# Side-chain swaps in a minibinder against a bacterial cyclic nucleotide-binding domain

The target was a bacterial protein containing a cyclic nucleotide-binding domain, and the sequence used may cover only that domain. The site spanned several helices and strands, mixing nonpolar and charged side chains.

Target sequence: MKKLEFKSGQYIFKAGDKGEDLFLLMNGDVGVFLPTNDTKEPNFKVGVNEVFGEMGVIEDKPRMASIRCMSDATVMALSKSEFDIRVEKADPFIRALLRILSQTVRNLQDKK

Starting binder, a helical design of 77 residues: GIEELRQEMYNAVLAGLSQIWYAIFDKAILEKEEEASGTEAAKQKREAFEAEQKIIQAEYWKRIQSLKARLDVLEAQ

Computed backbone of the complex, before any changes:
Amino acid sequence: MKKLEFKSGQYIFKAGDKGEDLFLLMNGDVGVFLPTNDTKEPNFKVGVNEVFGEMGVIEDKPRMASIRCMSDATVMALSKSEFDIRVEKADPFIRALLRILSQTVRNLQDKK
Amino acid sequence: GIEELRQEMYNAVLAGLSQIWYAIFDKAILEKEEEASGTEAAKQKREAFEAEQKIIQAEYWKRIQSLKARLDVLEAQ
Repeated sequence: MKKLEFKSGQYIFKAGDKGEDLFLLMNGDVGVFLPTNDTKEPNFKVGVNEVFGEMGVIEDKPRMASIRCMSDATVMALSKSEFDIRVEKADPFIRALLRILSQTVRNLQDKK
Repeated sequence: GIEELRQEMYNAVLAGLSQIWYAIFDKAILEKEEEASGTEAAKQKREAFEAEQKIIQAEYWKRIQSLKARLDVLEAQ
């Protein structure tokens, strides 16, 4: 798990990127830009202490949105592999819950 | 209707997953604080956090199971 610092204007990731990292916003102003947004205003903002990038772990698809820093920002980054290691050490109930919920999301997307 | 229920189910599952991911991040931070300080207070804080997370996660599970049951009925029709 790594602490990463970004400058205003930098992208943490862009729509279409292949990535499996999860992030926790520790500090700063961070915006979510959908691929259809050609403005400088984000569609949504990430709150401090909110996790983002989780859809790359749930979905077997490229990043669905671009995440851009609107100020200097600090995040904690957790790779998919580090996440899986921590999950494997977790209570068996938590492991089962993650597996079931992830499959449920995939099933709901396939029905859409 | 069924589309609204699908959206409600999707949102509930994402909230449950997000809570688990947040708990994993916070547990990791608390473990580093405990390792750095070596105090009983830091150990108790981590243990209390873990116990609270199990309760919260069980509540998310109950809500998700309820929504899933309703959605399965509608989708079978």

All structures and outcomes here were computed predictions, not laboratory measurements. Each mutant was made from the best binder so far, called the baseline, and compared with it.

## 1. Q57L

Q57 sat in binder helix 2, and its contacts were unknown because the starting design could not be placed reliably on the target. Given Q57L, predicted binding rose sharply. L57 lay against target I94 and L97, a nonpolar patch that probably suited leucine better than a polar amide. This mutant became the baseline.

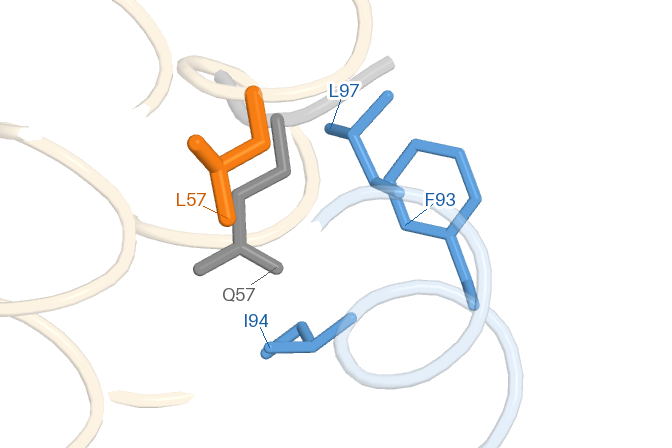
Q57L, with the old side chain in gray, the new one in orange, and target F93, I94 and L97 in blue. Here and below, any dashes link polar atoms that lie close in one sampled model; only those that persist from model to model count as bonds in the text.

## 2. F25Y

F25, in binder helix 1, rested on the target's strands at L22, F23, L24, V51, M76, A77 and L78. F25Y was logged as likely far looser than the baseline and was set aside. Y25 hydrogen-bonded to the backbone of M76 and A77 but no longer packed against L22 or A77. Burying a hydroxyl in this greasy pocket may have cost more than those bonds repaid.

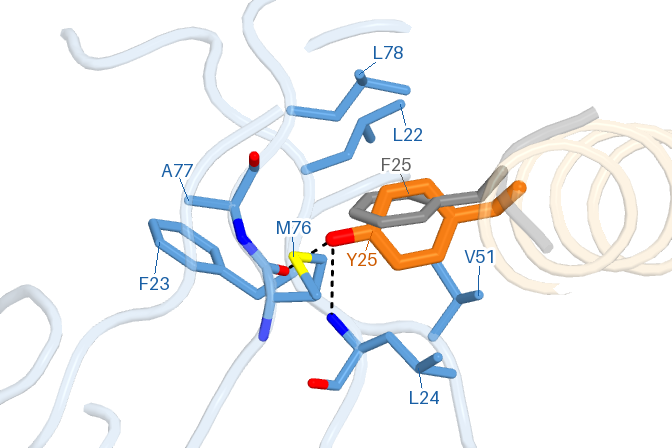
F25Y among target L22, F23, L24, V51, M76, A77 and L78.

## 3. V13A+F25V

In helix 1, V13 touched target L101, T104 and V105, while F25 filled the strand pocket. With these swaps, modelled affinity fell, and the baseline stood. A13 kept only T104 and V25 only L24, although binder R6, M9 and Y10 gained contacts with target L108, T104 and V105, respectively. Lost packing was the likely cause, but the two swaps' shares could not be separated.

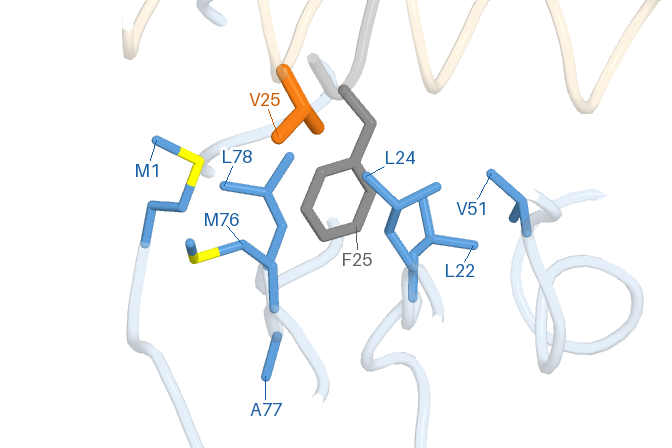
F25V beside target L22, L24, V51, M76 and L78.

## 4. D26M+K54L

D26 in helix 1 grazed target L24, and K54 in helix 2 formed a salt bridge with target D91. Given both swaps, computed binding rose. M26 only brushed target L24 and N49, while L54 gave up the salt bridge, stayed against D91 and reached target I94. Wider nonpolar coverage near I94 plausibly helped, though neither swap was tested alone. Both were carried forward.

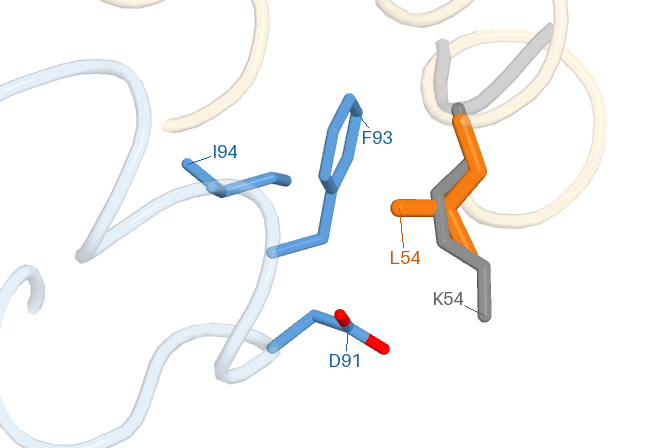
K54L with target D91, F93 and I94.

## 5. G16L+I20L

In helix 1, G16 scarcely reached target L101, and I20 sat against target L97 and L98. The mutant was predicted to bind far more loosely than the baseline and was dropped. L16 pressed on L101 and L20 added target I94, but binder L57, W61 and I64 lost their respective contacts with target L97, I100 and L101. The new side chains may have propped helix 2 away from the target.

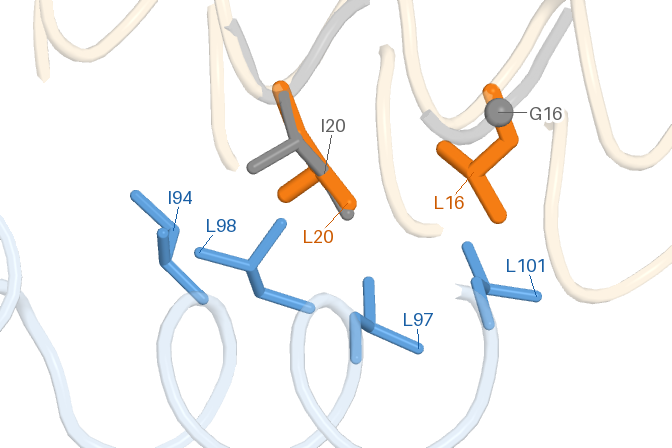
G16L+I20L facing target I94, L97, L98 and L101.

## 6. A28K+E31D

Late in helix 1, A28 touched target R86, and E31 formed a salt bridge with it. With this pair, expected affinity fell steeply, so neither was kept. D31 retained the bridge, and binder F25 gained target M1. K28 also reached M1 and paired with target E82, but it put a positive charge beside R86. Repulsion or crowding there was a possible cause, although a similar conflict between binder K32 and R86 disappeared, and the shorter D31 could also have contributed.

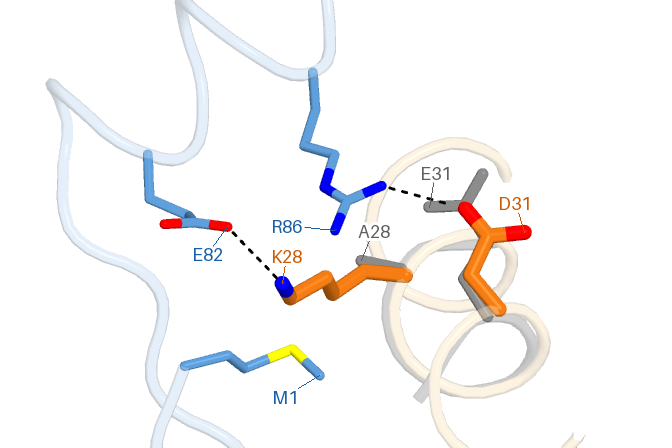
A28K+E31D near target M1, E82 and R86.

## 7. W21A

W21, in the middle of helix 1, contacted target V51, E54, I58 and F83. Given W21A, predicted binding rose. A21 touched only E54, but binder L17 now reached target M55 and I58, and binder S18 hydrogen-bonded to E54. Binder Y22 lost target N49, and binder K32 no longer sat close to target R86. Removing the bulky ring probably let the helix settle more snugly. This mutant became the baseline.

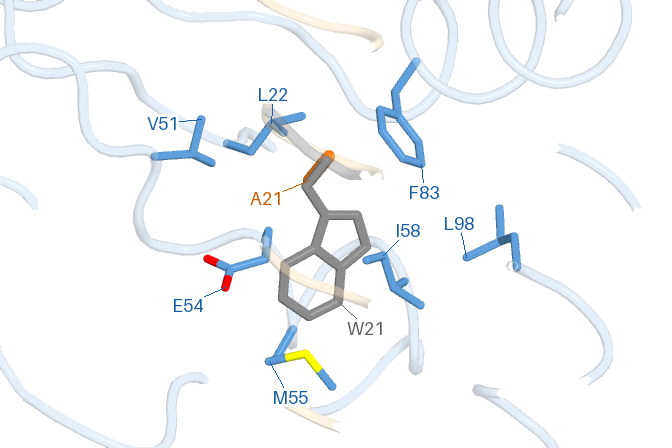
W21A with target V51, E54, M55, I58 and F83.

## 8. L54M+I64L

In helix 2, L54 lay against target D91 and I94, and I64 against target L101. The pair was logged as likely looser than the baseline and was discarded. M54 added target F93, and L64 still touched L101. The contacts did not explain the decline.

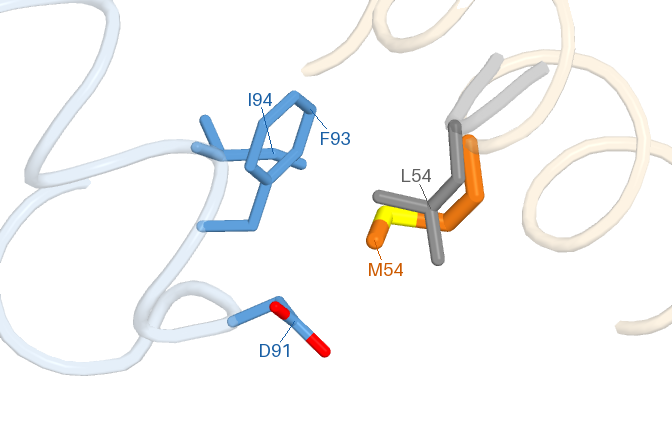
L54M beside target D91, F93 and I94.

## 9. F25L+W61L

F25 occupied the strand pocket and touched target M1, while W61 in helix 2 covered target F93, L97, I100 and L101. With both changed to leucine, modelled affinity held about steady, and the baseline stayed. L25 kept target M1, L22, F23, L24 and L78, and L61 kept F93 and L97. Leucine apparently preserved enough nonpolar packing to stand in for the rings.

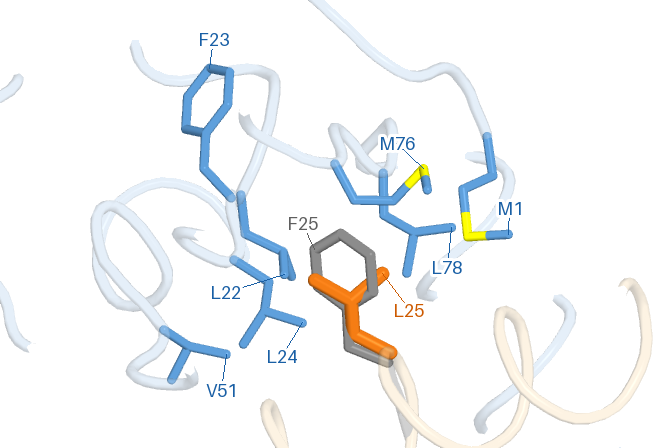
F25L among target M1, L22, F23, L24 and L78.

## 10. V13L

V13 in helix 1 faced target L101, T104 and V105. Given V13L, computed binding stayed roughly level. L13 touched the same residues, while binder Y10 lost target L108. The larger side chain seemed to fit without finding any new partner, and valine was retained.

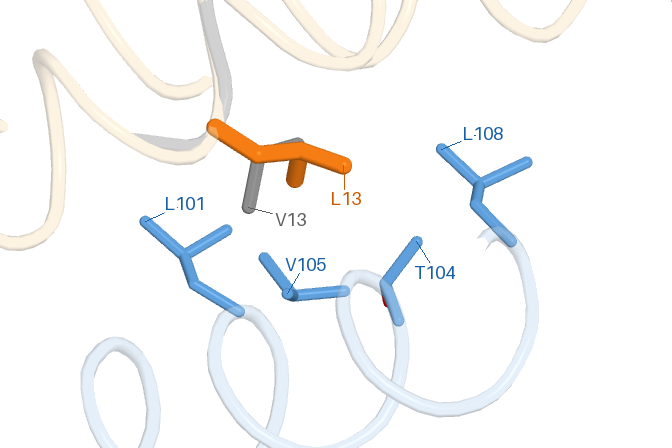
V13L against target L101, T104, V105 and L108.

## 11. M26N

M26 in helix 1 made only glancing contact with target L24 and N49. The mutant was predicted to bind about on par with the baseline. N26 still skimmed L24, though binder Y22 lost its contact there. This peripheral position seemed to care little about polarity, which suggested that K54L had mattered more in mutant 4. M26 stayed.

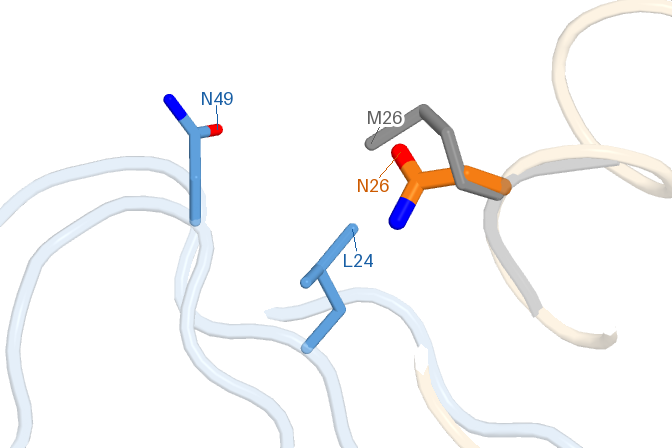
M26N near target L24 and N49.

## 12. S18Y

S18 in helix 1 hydrogen-bonded to target E54. With S18Y, expected affinity hardly moved. Y18 instead leaned on target V51 and hydrogen-bonded to its backbone, while binder I29 replaced binder Y22 against target L24. The gains and losses probably cancelled, and the baseline was unchanged.

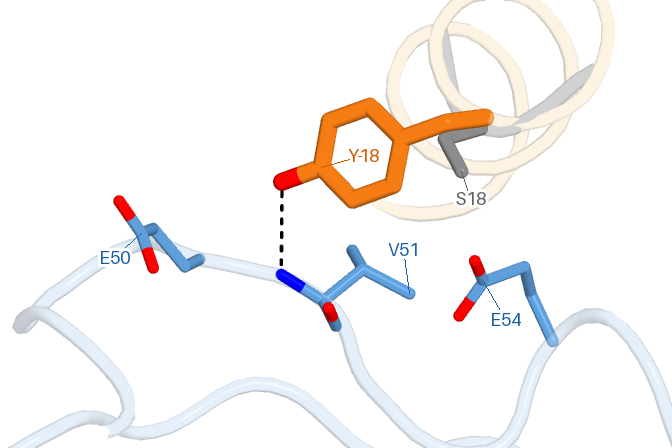
S18Y with target E50, V51 and E54.

## 13. S18T

S18, with its hydrogen bond to target E54, was next swapped for threonine. Given S18T, predicted binding stayed about level. T18 kept the bond and also packed against E54, but an extra methyl beside a charged residue presumably offered little. Serine remained.

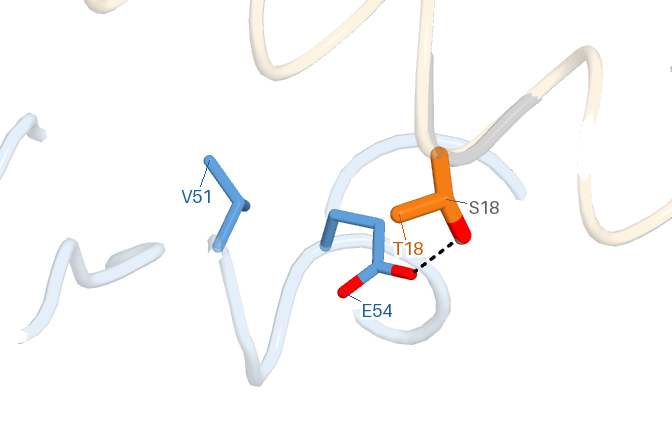
S18T beside target V51 and E54.

## 14. I24K

I24 in helix 1 nestled against target F83, R86 and V87. I24K was logged as likely far looser than the baseline and was rejected. The complex could no longer be modelled with confidence, so no new contacts could be read. Lysine would probably have buried a charge among nonpolar residues, next to the like-charged R86.

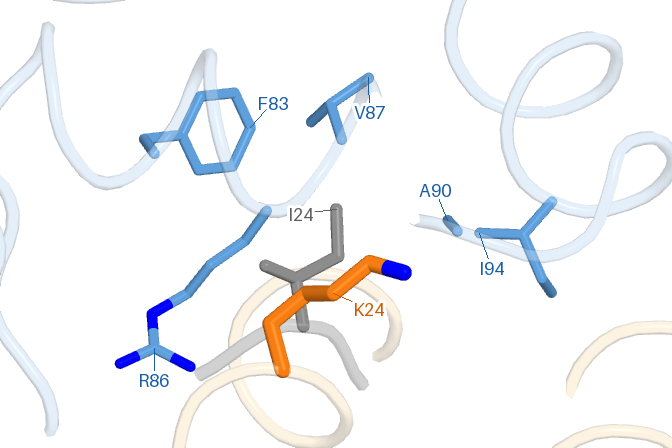
I24K with target F83, R86, V87, A90 and I94.

## 15. F25L

F25, which touched target M1 and the strand pocket, was now changed to leucine alone. Modelled affinity held roughly steady, and F25 stayed. L25 kept target L22, F23, L24 and L78 but lost M1, V51, M76 and A77. Read alongside tyrosine and valine, this suggested that the pocket needed a fully nonpolar side chain of sufficient reach, aromatic or not.

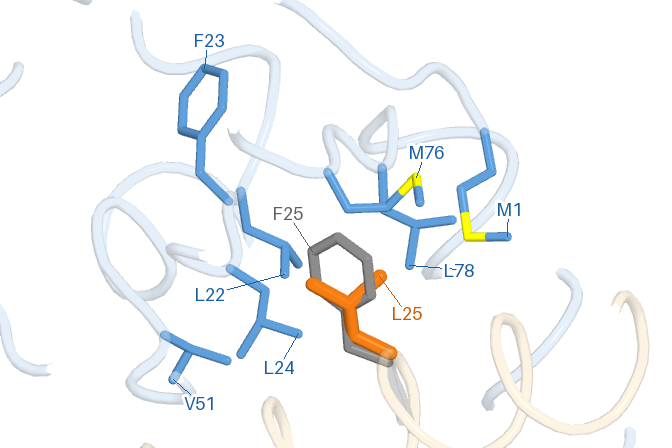
F25L facing target L22, F23, L24, V51, M76 and L78.

## 16. A21H+A58L

A21 in helix 1 touched target E54, and A58 in helix 2 just reached target F93. Given both swaps, computed binding dropped, and neither was adopted. L58 still only grazed F93, while H21 contacted target V51 and F83. Binder Y22 and I24 gained target N49 and I94, but the binder's L17 and S18 contacts that had come with W21A vanished, and its K32 again approached target R86. This echo of the tryptophan arrangement pointed to bulk at position 21, though A58L could not be excluded.

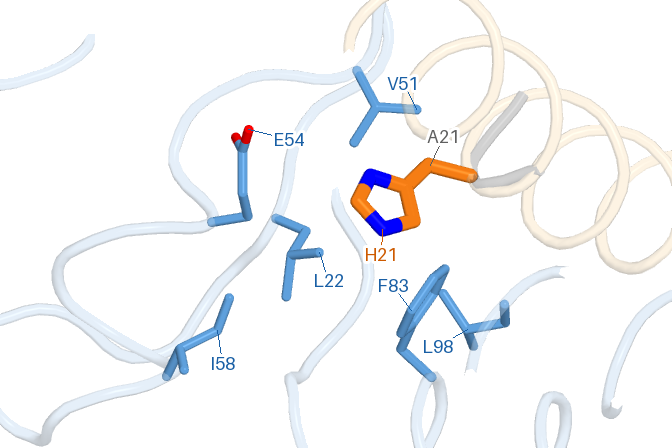
A21H among target V51, E54, I58 and F83.

## The best design and what the target favored

The best design was mutant 7, carrying W21A+D26M+K54L+L57 in place of the starting residues, the last from Q57L. It had a confidently modelled interface and was predicted to bind far better than the start.

Final sequence: GIEELRQEMYNAVLAGLSQIAYAIFMKAILEKEEEASGTEAAKQKREAFEAEQLIILAEYWKRIQSLKARLDVLEAQ

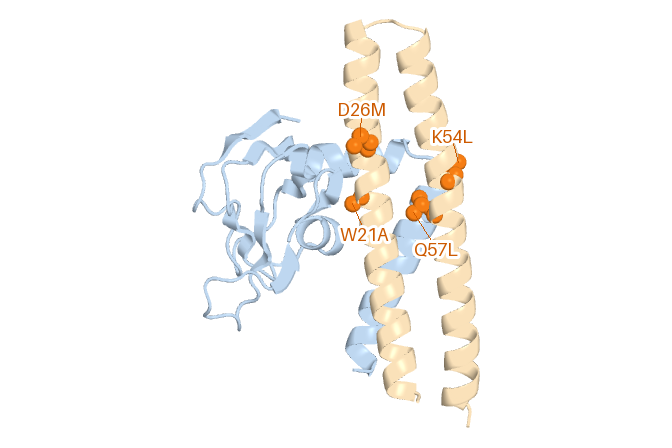
The final complex, with the target in pale blue, the binder in pale orange, and side chains that differ from the start as orange spheres.

The predictions favored a mostly nonpolar face spread across both binder helices. On helix 1, position 25 needed phenylalanine or leucine for the target's strand pocket, and isoleucine suited position 24, against target F83 and V87. Binder V13, L17 and I20 extended this face along the target's helices. On helix 2, leucine at 57, and probably at 54, suited the patch around target I94, with tryptophan or leucine at 61. Alanine was favored at 21, apparently because it let its neighbors reach the target.

Polar contacts joined binder S18, E31 and E75 to target E54, R86 and K111, respectively, though their individual value was not established. Binder positions 18 and 26 tolerated varied side chains, and 13 accepted valine or leucine.

The predictions argued against a hydroxyl at 25, a positive charge at 24, glutamine at 57 and a bulky ring at 21. Paired swaps also cautioned against leucines at 16 and 20, shrinking 13 and 25 together, lysine at 28 with aspartate at 31, and methionine at 54 with leucine at 64. Overall, they favored side chains that matched the local chemistry and left room for the rest of the binder to settle.